The target is a HicA family toxin from a type II toxin-antitoxin system of Haloferacales: MSGPPRDFSGREIVSVLSSFGYRKDRQRGSHAIMKYTNPDTNEVRTVTVPLHDRVKIGTLQSIAEQCGADDFDAWCRWIDEHR

The starting binder is an antibody Fv: VH: QVQLQESGPGLVKPSETLSLTCTVSGGSISSSVLVWGWIRQPPGKGLEWIGSIYQLFITYYNPSLKSRVTISVDTSKNQFSLKMNSMTAADTAVYYCARGEFRKDSSRKGRSYSVFDYWGQGTLVTVSS VL: QSALTQPPSVSGAPGQRVAISCTGSSANIGARKYVHWYQQLPRTAPKLLIYGSSNRPSGVPDRFSGSQSGTSASLVITGLQPEDEADYFCQSYDTSLSGYVFGTGTKVTVL

Numbering is sequential along each chain. Binder residues are marked VH or VL, and the others belong to the target. Structures and effects on binding are all computational calls from a model of the interface, with nothing measured.

The site has two parts. VH CDR-H1 and CDR-H2 cover a largely hydrophobic surface around the target's Phe20, Trp75 and Trp78. Nearby, a target loop presents Pro39 and Asp40, and Asp40 hydrogen-bonds with VH Tyr54, VH Ser114 and VL Tyr100. Each variant is built on the baseline, meaning the best design so far.

## VH Ser114→Gly

Relative to the baseline, VH Ser114→Gly is predicted to be highly detrimental to binding. This CDR-H3 serine hydrogen-bonds to Asp40 through both backbone and side chain, and with glycine the model cannot place the binder reliably. Losing the hydroxyl and loosening the loop could both contribute.

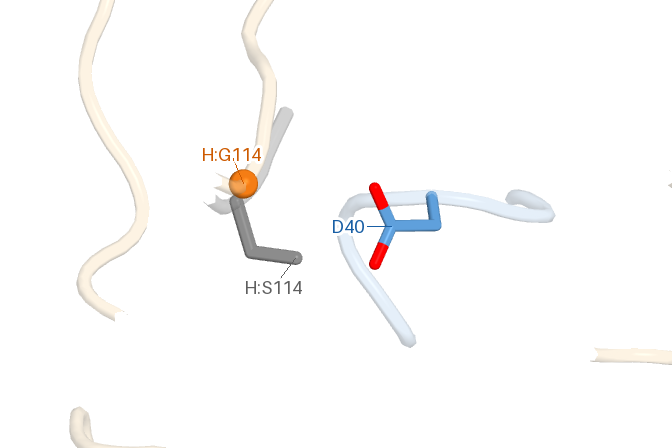
VH Ser114→Gly laid onto the baseline pose near Asp40, with the old side chain gray, the new one orange and target residues blue. Throughout, dashed lines are the polar contacts of just the one model drawn; the text goes by what most predictions agree on, which may be fewer bonds.

## VH Leu56→Asn + VH Phe102→Tyr

The model suggests that VH Leu56→Asn + VH Phe102→Tyr lowers affinity. The new residues, in CDR-H2 and CDR-H3, still rest against Trp78 and Pro39 respectively, but VH Ile58 loses its packing with Arg45. A polar amide may suit Trp78 less well than leucine, though neither mutation is tested alone.

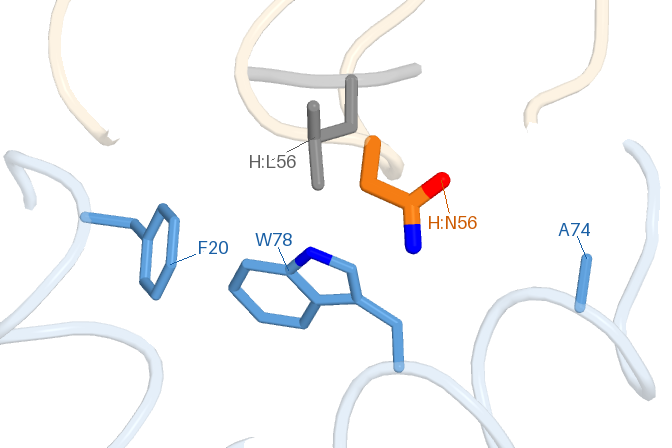
VH Leu56→Asn with the target's Phe20, Ala74 and Trp78.

## VH Ile58→Val + VH Phe102→Gly

VH Ile58→Val + VH Phe102→Gly leaves predicted binding about as is, so the baseline stays. The original side chains pack against Arg45 and Pro39 respectively, while their smaller replacements only graze the target. Neither contact appears essential.

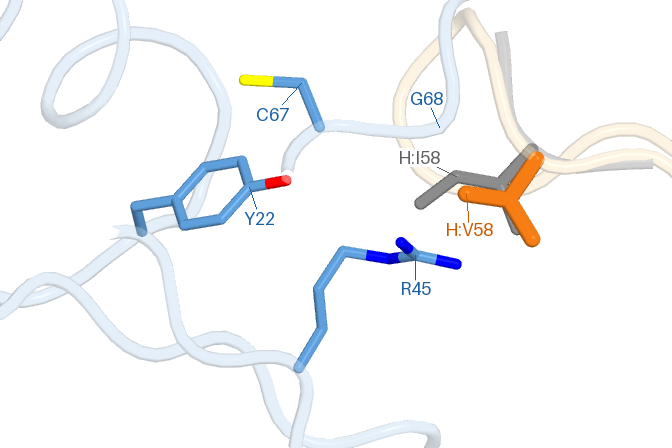
VH Ile58→Val with the target's Tyr22, Arg45, Cys67 and Gly68.

## VH Ser32→Val

VH Ser32→Val is expected to be roughly neutral for binding and is not kept. The CDR-H1 serine bonds to the backbone of Ser19 and touches Phe20, whereas valine just brushes Ser19. That hydrogen bond seems to contribute little.

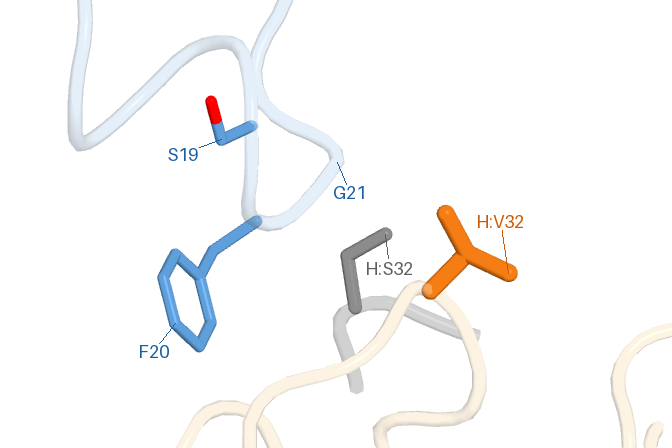
VH Ser32→Val with the target's Ser19, Phe20 and Gly21.

## VH Ser114→Gln

The model suggests that VH Ser114→Gln leaves affinity far lower than before. The serine's grip on Asp40 gives way to an uncertain binding pose. Glutamine can donate hydrogen bonds but is much longer, so this result and the glycine one together suggest a need for a short polar side chain.

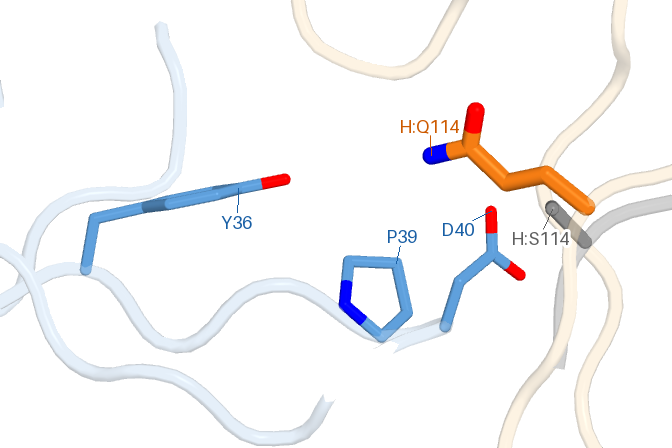
VH Ser114→Gln with the target's Tyr36, Pro39 and Asp40.

## VL Lys33→Arg

VL Lys33→Arg strengthens predicted binding and enters the baseline. The CDR-L1 lysine hardly reaches Asp40, while arginine hydrogen-bonds to its backbone, plausibly helped by its longer reach and broad guanidinium group. VH Tyr54 also gains packing with Pro39, and VH Phe57 with Gly68.

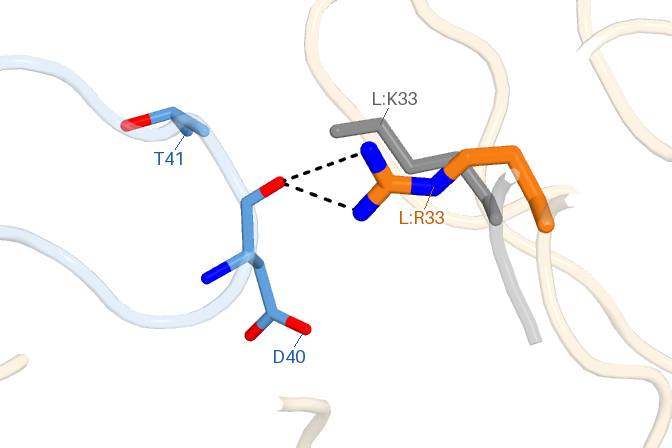
VL Lys33→Arg with the target's Asp40 and Thr41.

## VH Tyr60→Glu

VH Tyr60→Glu is expected to harm binding severely. In the baseline, this CDR-H2 tyrosine lies against Thr41 and Glu43 and hydrogen-bonds to the latter. The variant has no dependable pose, perhaps because it removes the ring and brings a negative charge toward Glu43.

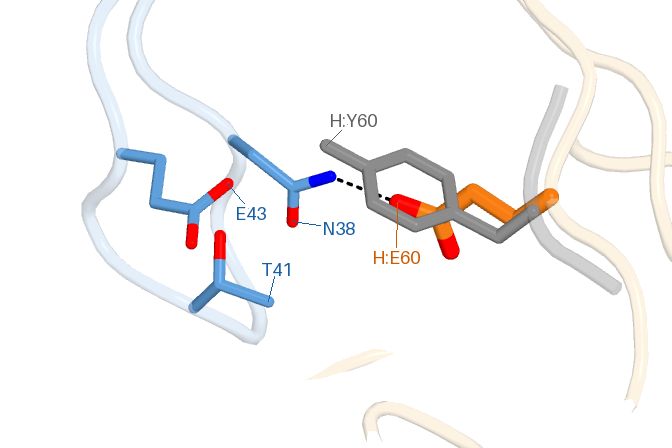
VH Tyr60→Glu with the target's Asn38, Thr41 and Glu43.

## VH Ser32→Asp + VL Tyr93→Asp

Modelled affinity falls with VH Ser32→Asp + VL Tyr93→Asp. VH Asp32 keeps the contact with Phe20 and adds Ser19. In CDR-L3, a ring that covered Asp40 and Thr41 becomes a carboxylate close to Asp40. Repulsion is a reasonable explanation, but the two mutations cannot be separated here.

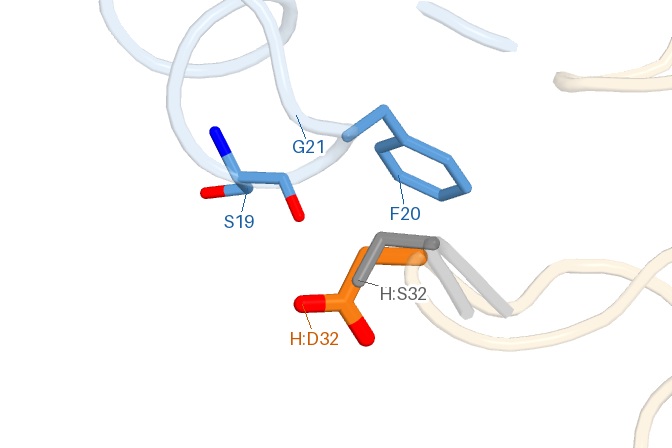
VH Ser32→Asp with the target's Ser19, Phe20 and Gly21.

## VH Leu56→Ile

VH Leu56→Ile improves computed binding and is carried forward. Both isomers sit against Phe20 and Trp78, and the framework residue VH Thr75 picks up a contact with His82. Branching nearer the backbone may fit better, although the local contacts do not explain the gain.

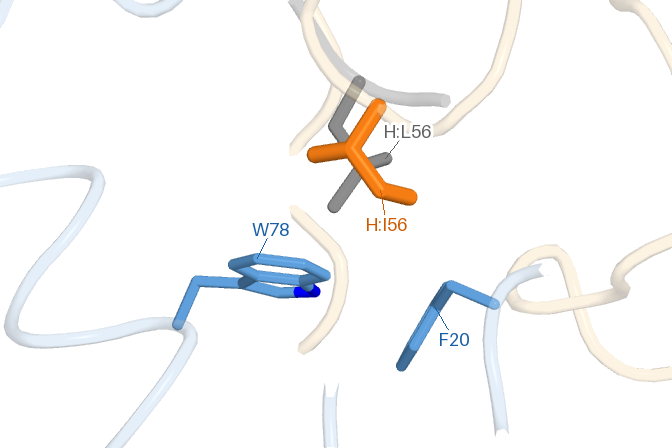
VH Leu56→Ile with the target's Phe20 and Trp78.

## VH Tyr60→Arg + VH Phe102→Leu

VH Tyr60→Arg + VH Phe102→Leu is predicted to be strongly detrimental. Arginine makes a salt bridge with Glu43 in place of the tyrosine's hydrogen bond, but gives up packing against Thr41. Leucine keeps Pro39 and loses Tyr36. The pose also shifts, with VH Tyr54 leaving Pro39 and VH Thr75 leaving His82. Whichever mutation is responsible, the new charge pair does not compensate.

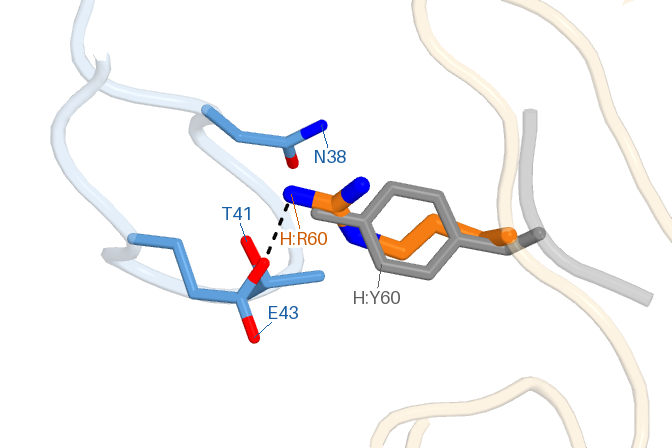
VH Tyr60→Arg with the target's Asn38, Thr41 and Glu43.

## VH Ser32→Ile + VH Ile58→Gln

The model puts affinity much lower for VH Ser32→Ile + VH Ile58→Gln. Both positions keep their partners, while VH Ile32 adds Gly21 and VH Gln58 adds a hydrogen bond to Tyr22. VH Thr75 loses His82, but the contacts offer no clear reason for so large a drop.

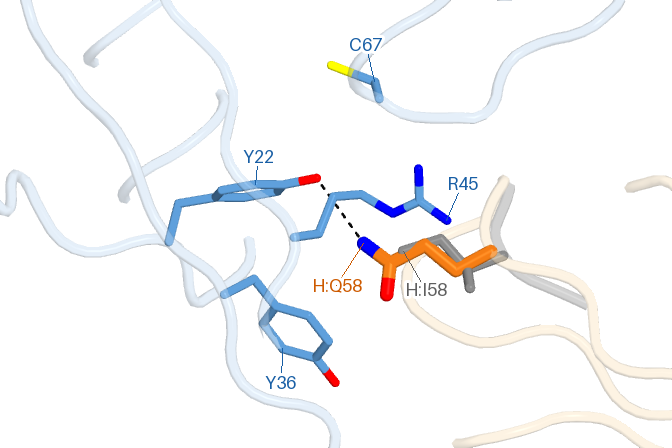
VH Ile58→Gln with the target's Tyr22, Tyr36, Arg45 and Cys67.

## VH Ile58→Phe

VH Ile58→Phe weakens predicted binding. The ring retains Arg45 and trades Tyr36 for Tyr22, Cys67 and Gly68, while VH Tyr54 loses Pro39 and VH Thr75 loses His82. Extra bulk here may disturb how the rest of the binder sits.

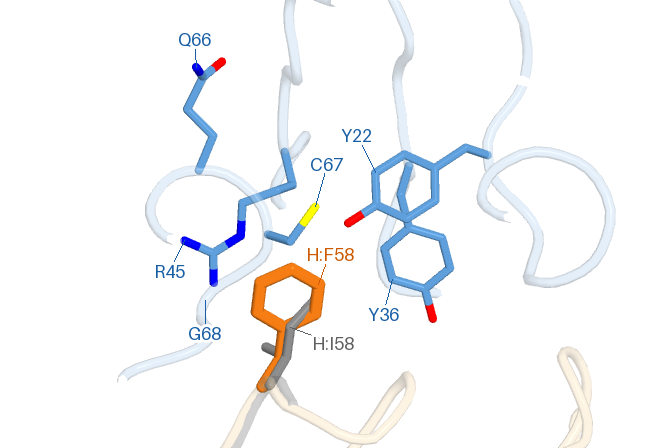
VH Ile58→Phe with target residues including Tyr22, Tyr36, Arg45 and Cys67.

## VL Ser98→Gln

VL Ser98→Gln is expected to leave binding about level with the baseline and is not adopted. The CDR-L3 serine has no consistent partner, whereas glutamine hydrogen-bonds to Glu43. That bond may be offset by the cost of shedding water, or by VH Ile58 losing contact with Tyr36.

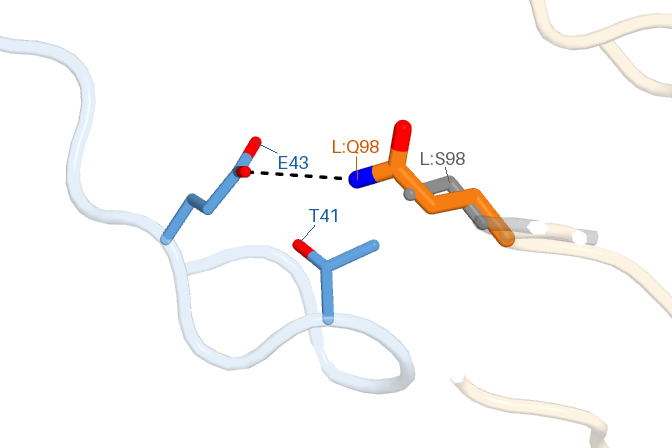
VL Ser98→Gln with the target's Thr41 and Glu43.

## VL Tyr93→Phe

The model suggests that VL Tyr93→Phe raises affinity, and it joins the baseline. The tyrosine packs against Asp40, and phenylalanine covers Thr41 as well. Elsewhere, VH Tyr60 gains packing with Glu43 and VH Thr75 loses His82. The ring seems to be the useful part, and may settle better without its hydroxyl.

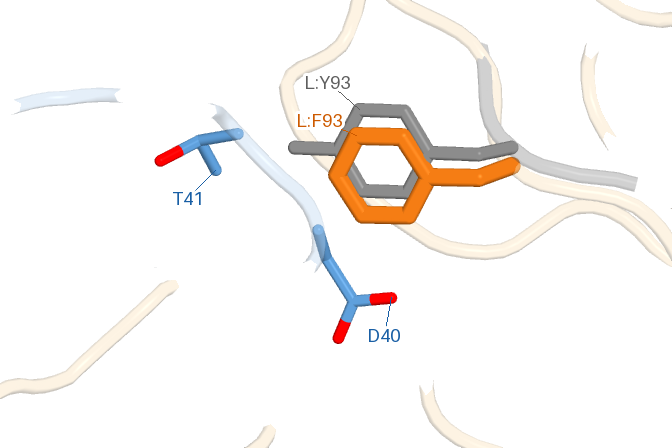
VL Tyr93→Phe with the target's Asp40 and Thr41.

## VH Phe57→Leu + VH Ile58→Val

VH Phe57→Leu + VH Ile58→Val strengthens computed binding, and both mutations are kept. Leucine holds on to Ala69, Trp75 and Trp78 but releases Gly68 and Ala74. Valine meets Gly68 instead of Tyr36 and Arg45.

Nearby, VH Gln55 trades a hydrogen bond with Tyr36 for one from its backbone to Trp78 and gains packing with Phe20, while VH Tyr60 stops packing against Glu43. The smaller pair may let CDR-H2 seat better, though neither mutation can take the credit alone.

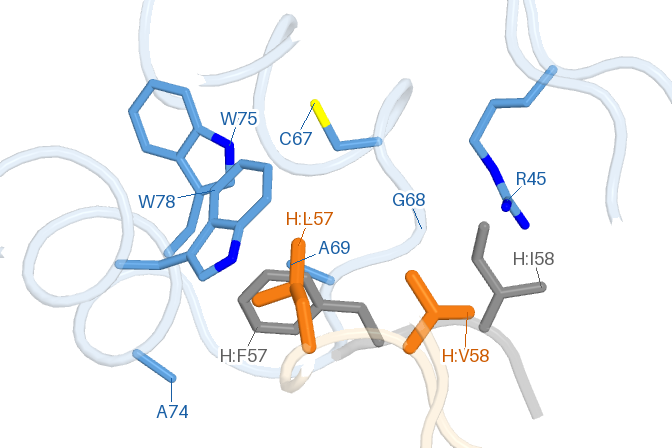
VH Phe57→Leu + VH Ile58→Val with target residues including Arg45, Gly68, Ala69, Trp75 and Trp78.

## VH Tyr54→Phe

VH Tyr54→Phe is predicted to be very damaging to binding. This CDR-H2 tyrosine rests on Asn38 and Asp40 and hydrogen-bonds to Asp40. Removing just the hydroxyl leaves the model unsure of the pose, which points to that bond as an anchor.

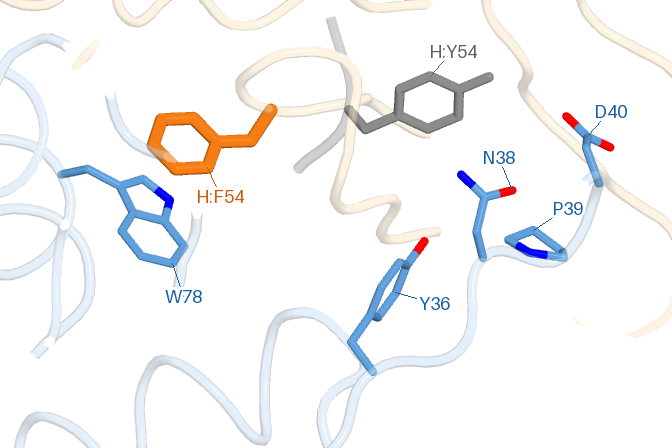
VH Tyr54→Phe with target residues including Asn38, Pro39 and Asp40.

## VH Tyr54→Gly

Modelled affinity drops sharply with VH Tyr54→Gly. Glycine has neither the ring that meets Asn38 nor the hydroxyl that bonds to Asp40, and no reliable pose emerges. This fits a need for the whole tyrosine.

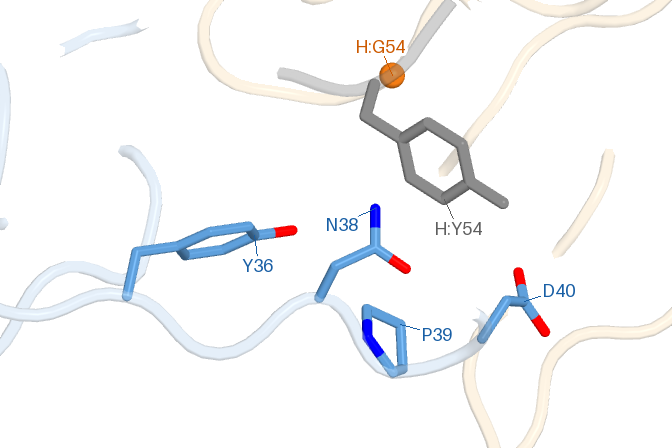
VH Tyr54→Gly laid onto the baseline pose, with the target's Tyr36, Asn38, Pro39 and Asp40.

## The resulting design and what the target wants

The best design carries VH Leu56→Ile + VH Phe57→Leu + VH Ile58→Val + VL Lys33→Arg + VL Tyr93→Phe. Its interface is confidently modelled, and its predicted binding is far better than at the start.

Its sequence is: VH: QVQLQESGPGLVKPSETLSLTCTVSGGSISSSVLVWGWIRQPPGKGLEWIGSIYQILVTYYNPSLKSRVTISVDTSKNQFSLKMNSMTAADTAVYYCARGEFRKDSSRKGRSYSVFDYWGQGTLVTVSS VL: QSALTQPPSVSGAPGQRVAISCTGSSANIGARRYVHWYQQLPRTAPKLLIYGSSNRPSGVPDRFSGSQSGTSASLVITGLQPEDEADYFCQSFDTSLSGYVFGTGTKVTVL

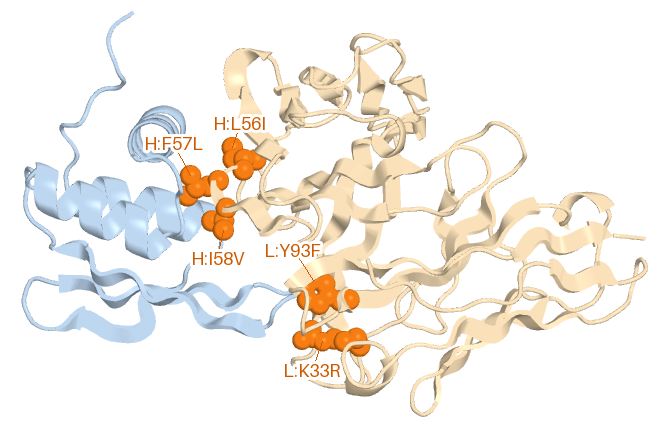
The final complex, with the target pale blue, the binder pale orange and side chains that differ from the start as orange spheres.

The predictions favor a binder that surrounds Asp40 with well-placed hydrogen-bond donors. That means tyrosine at VH 54, serine at VH 114 and arginine at VL 33 for the target backbone, alongside VL Tyr100, which is never varied. They also favor rings against this loop, with phenylalanine at VL 93 and tyrosine at VH 60.

Over Phe20, Gly68, Trp75 and Trp78, they favor moderately sized aliphatic side chains: isoleucine, leucine and valine at VH 56 to 58. VH 32 and VH 102 appear to tolerate some change.

They disfavor acidic residues facing Asp40 or Glu43, removing the hydroxyl at VH 54, shortening or lengthening VH 114, and placing a bulky ring at VH 58. An added hydrogen bond or salt bridge does not by itself mean better predicted binding.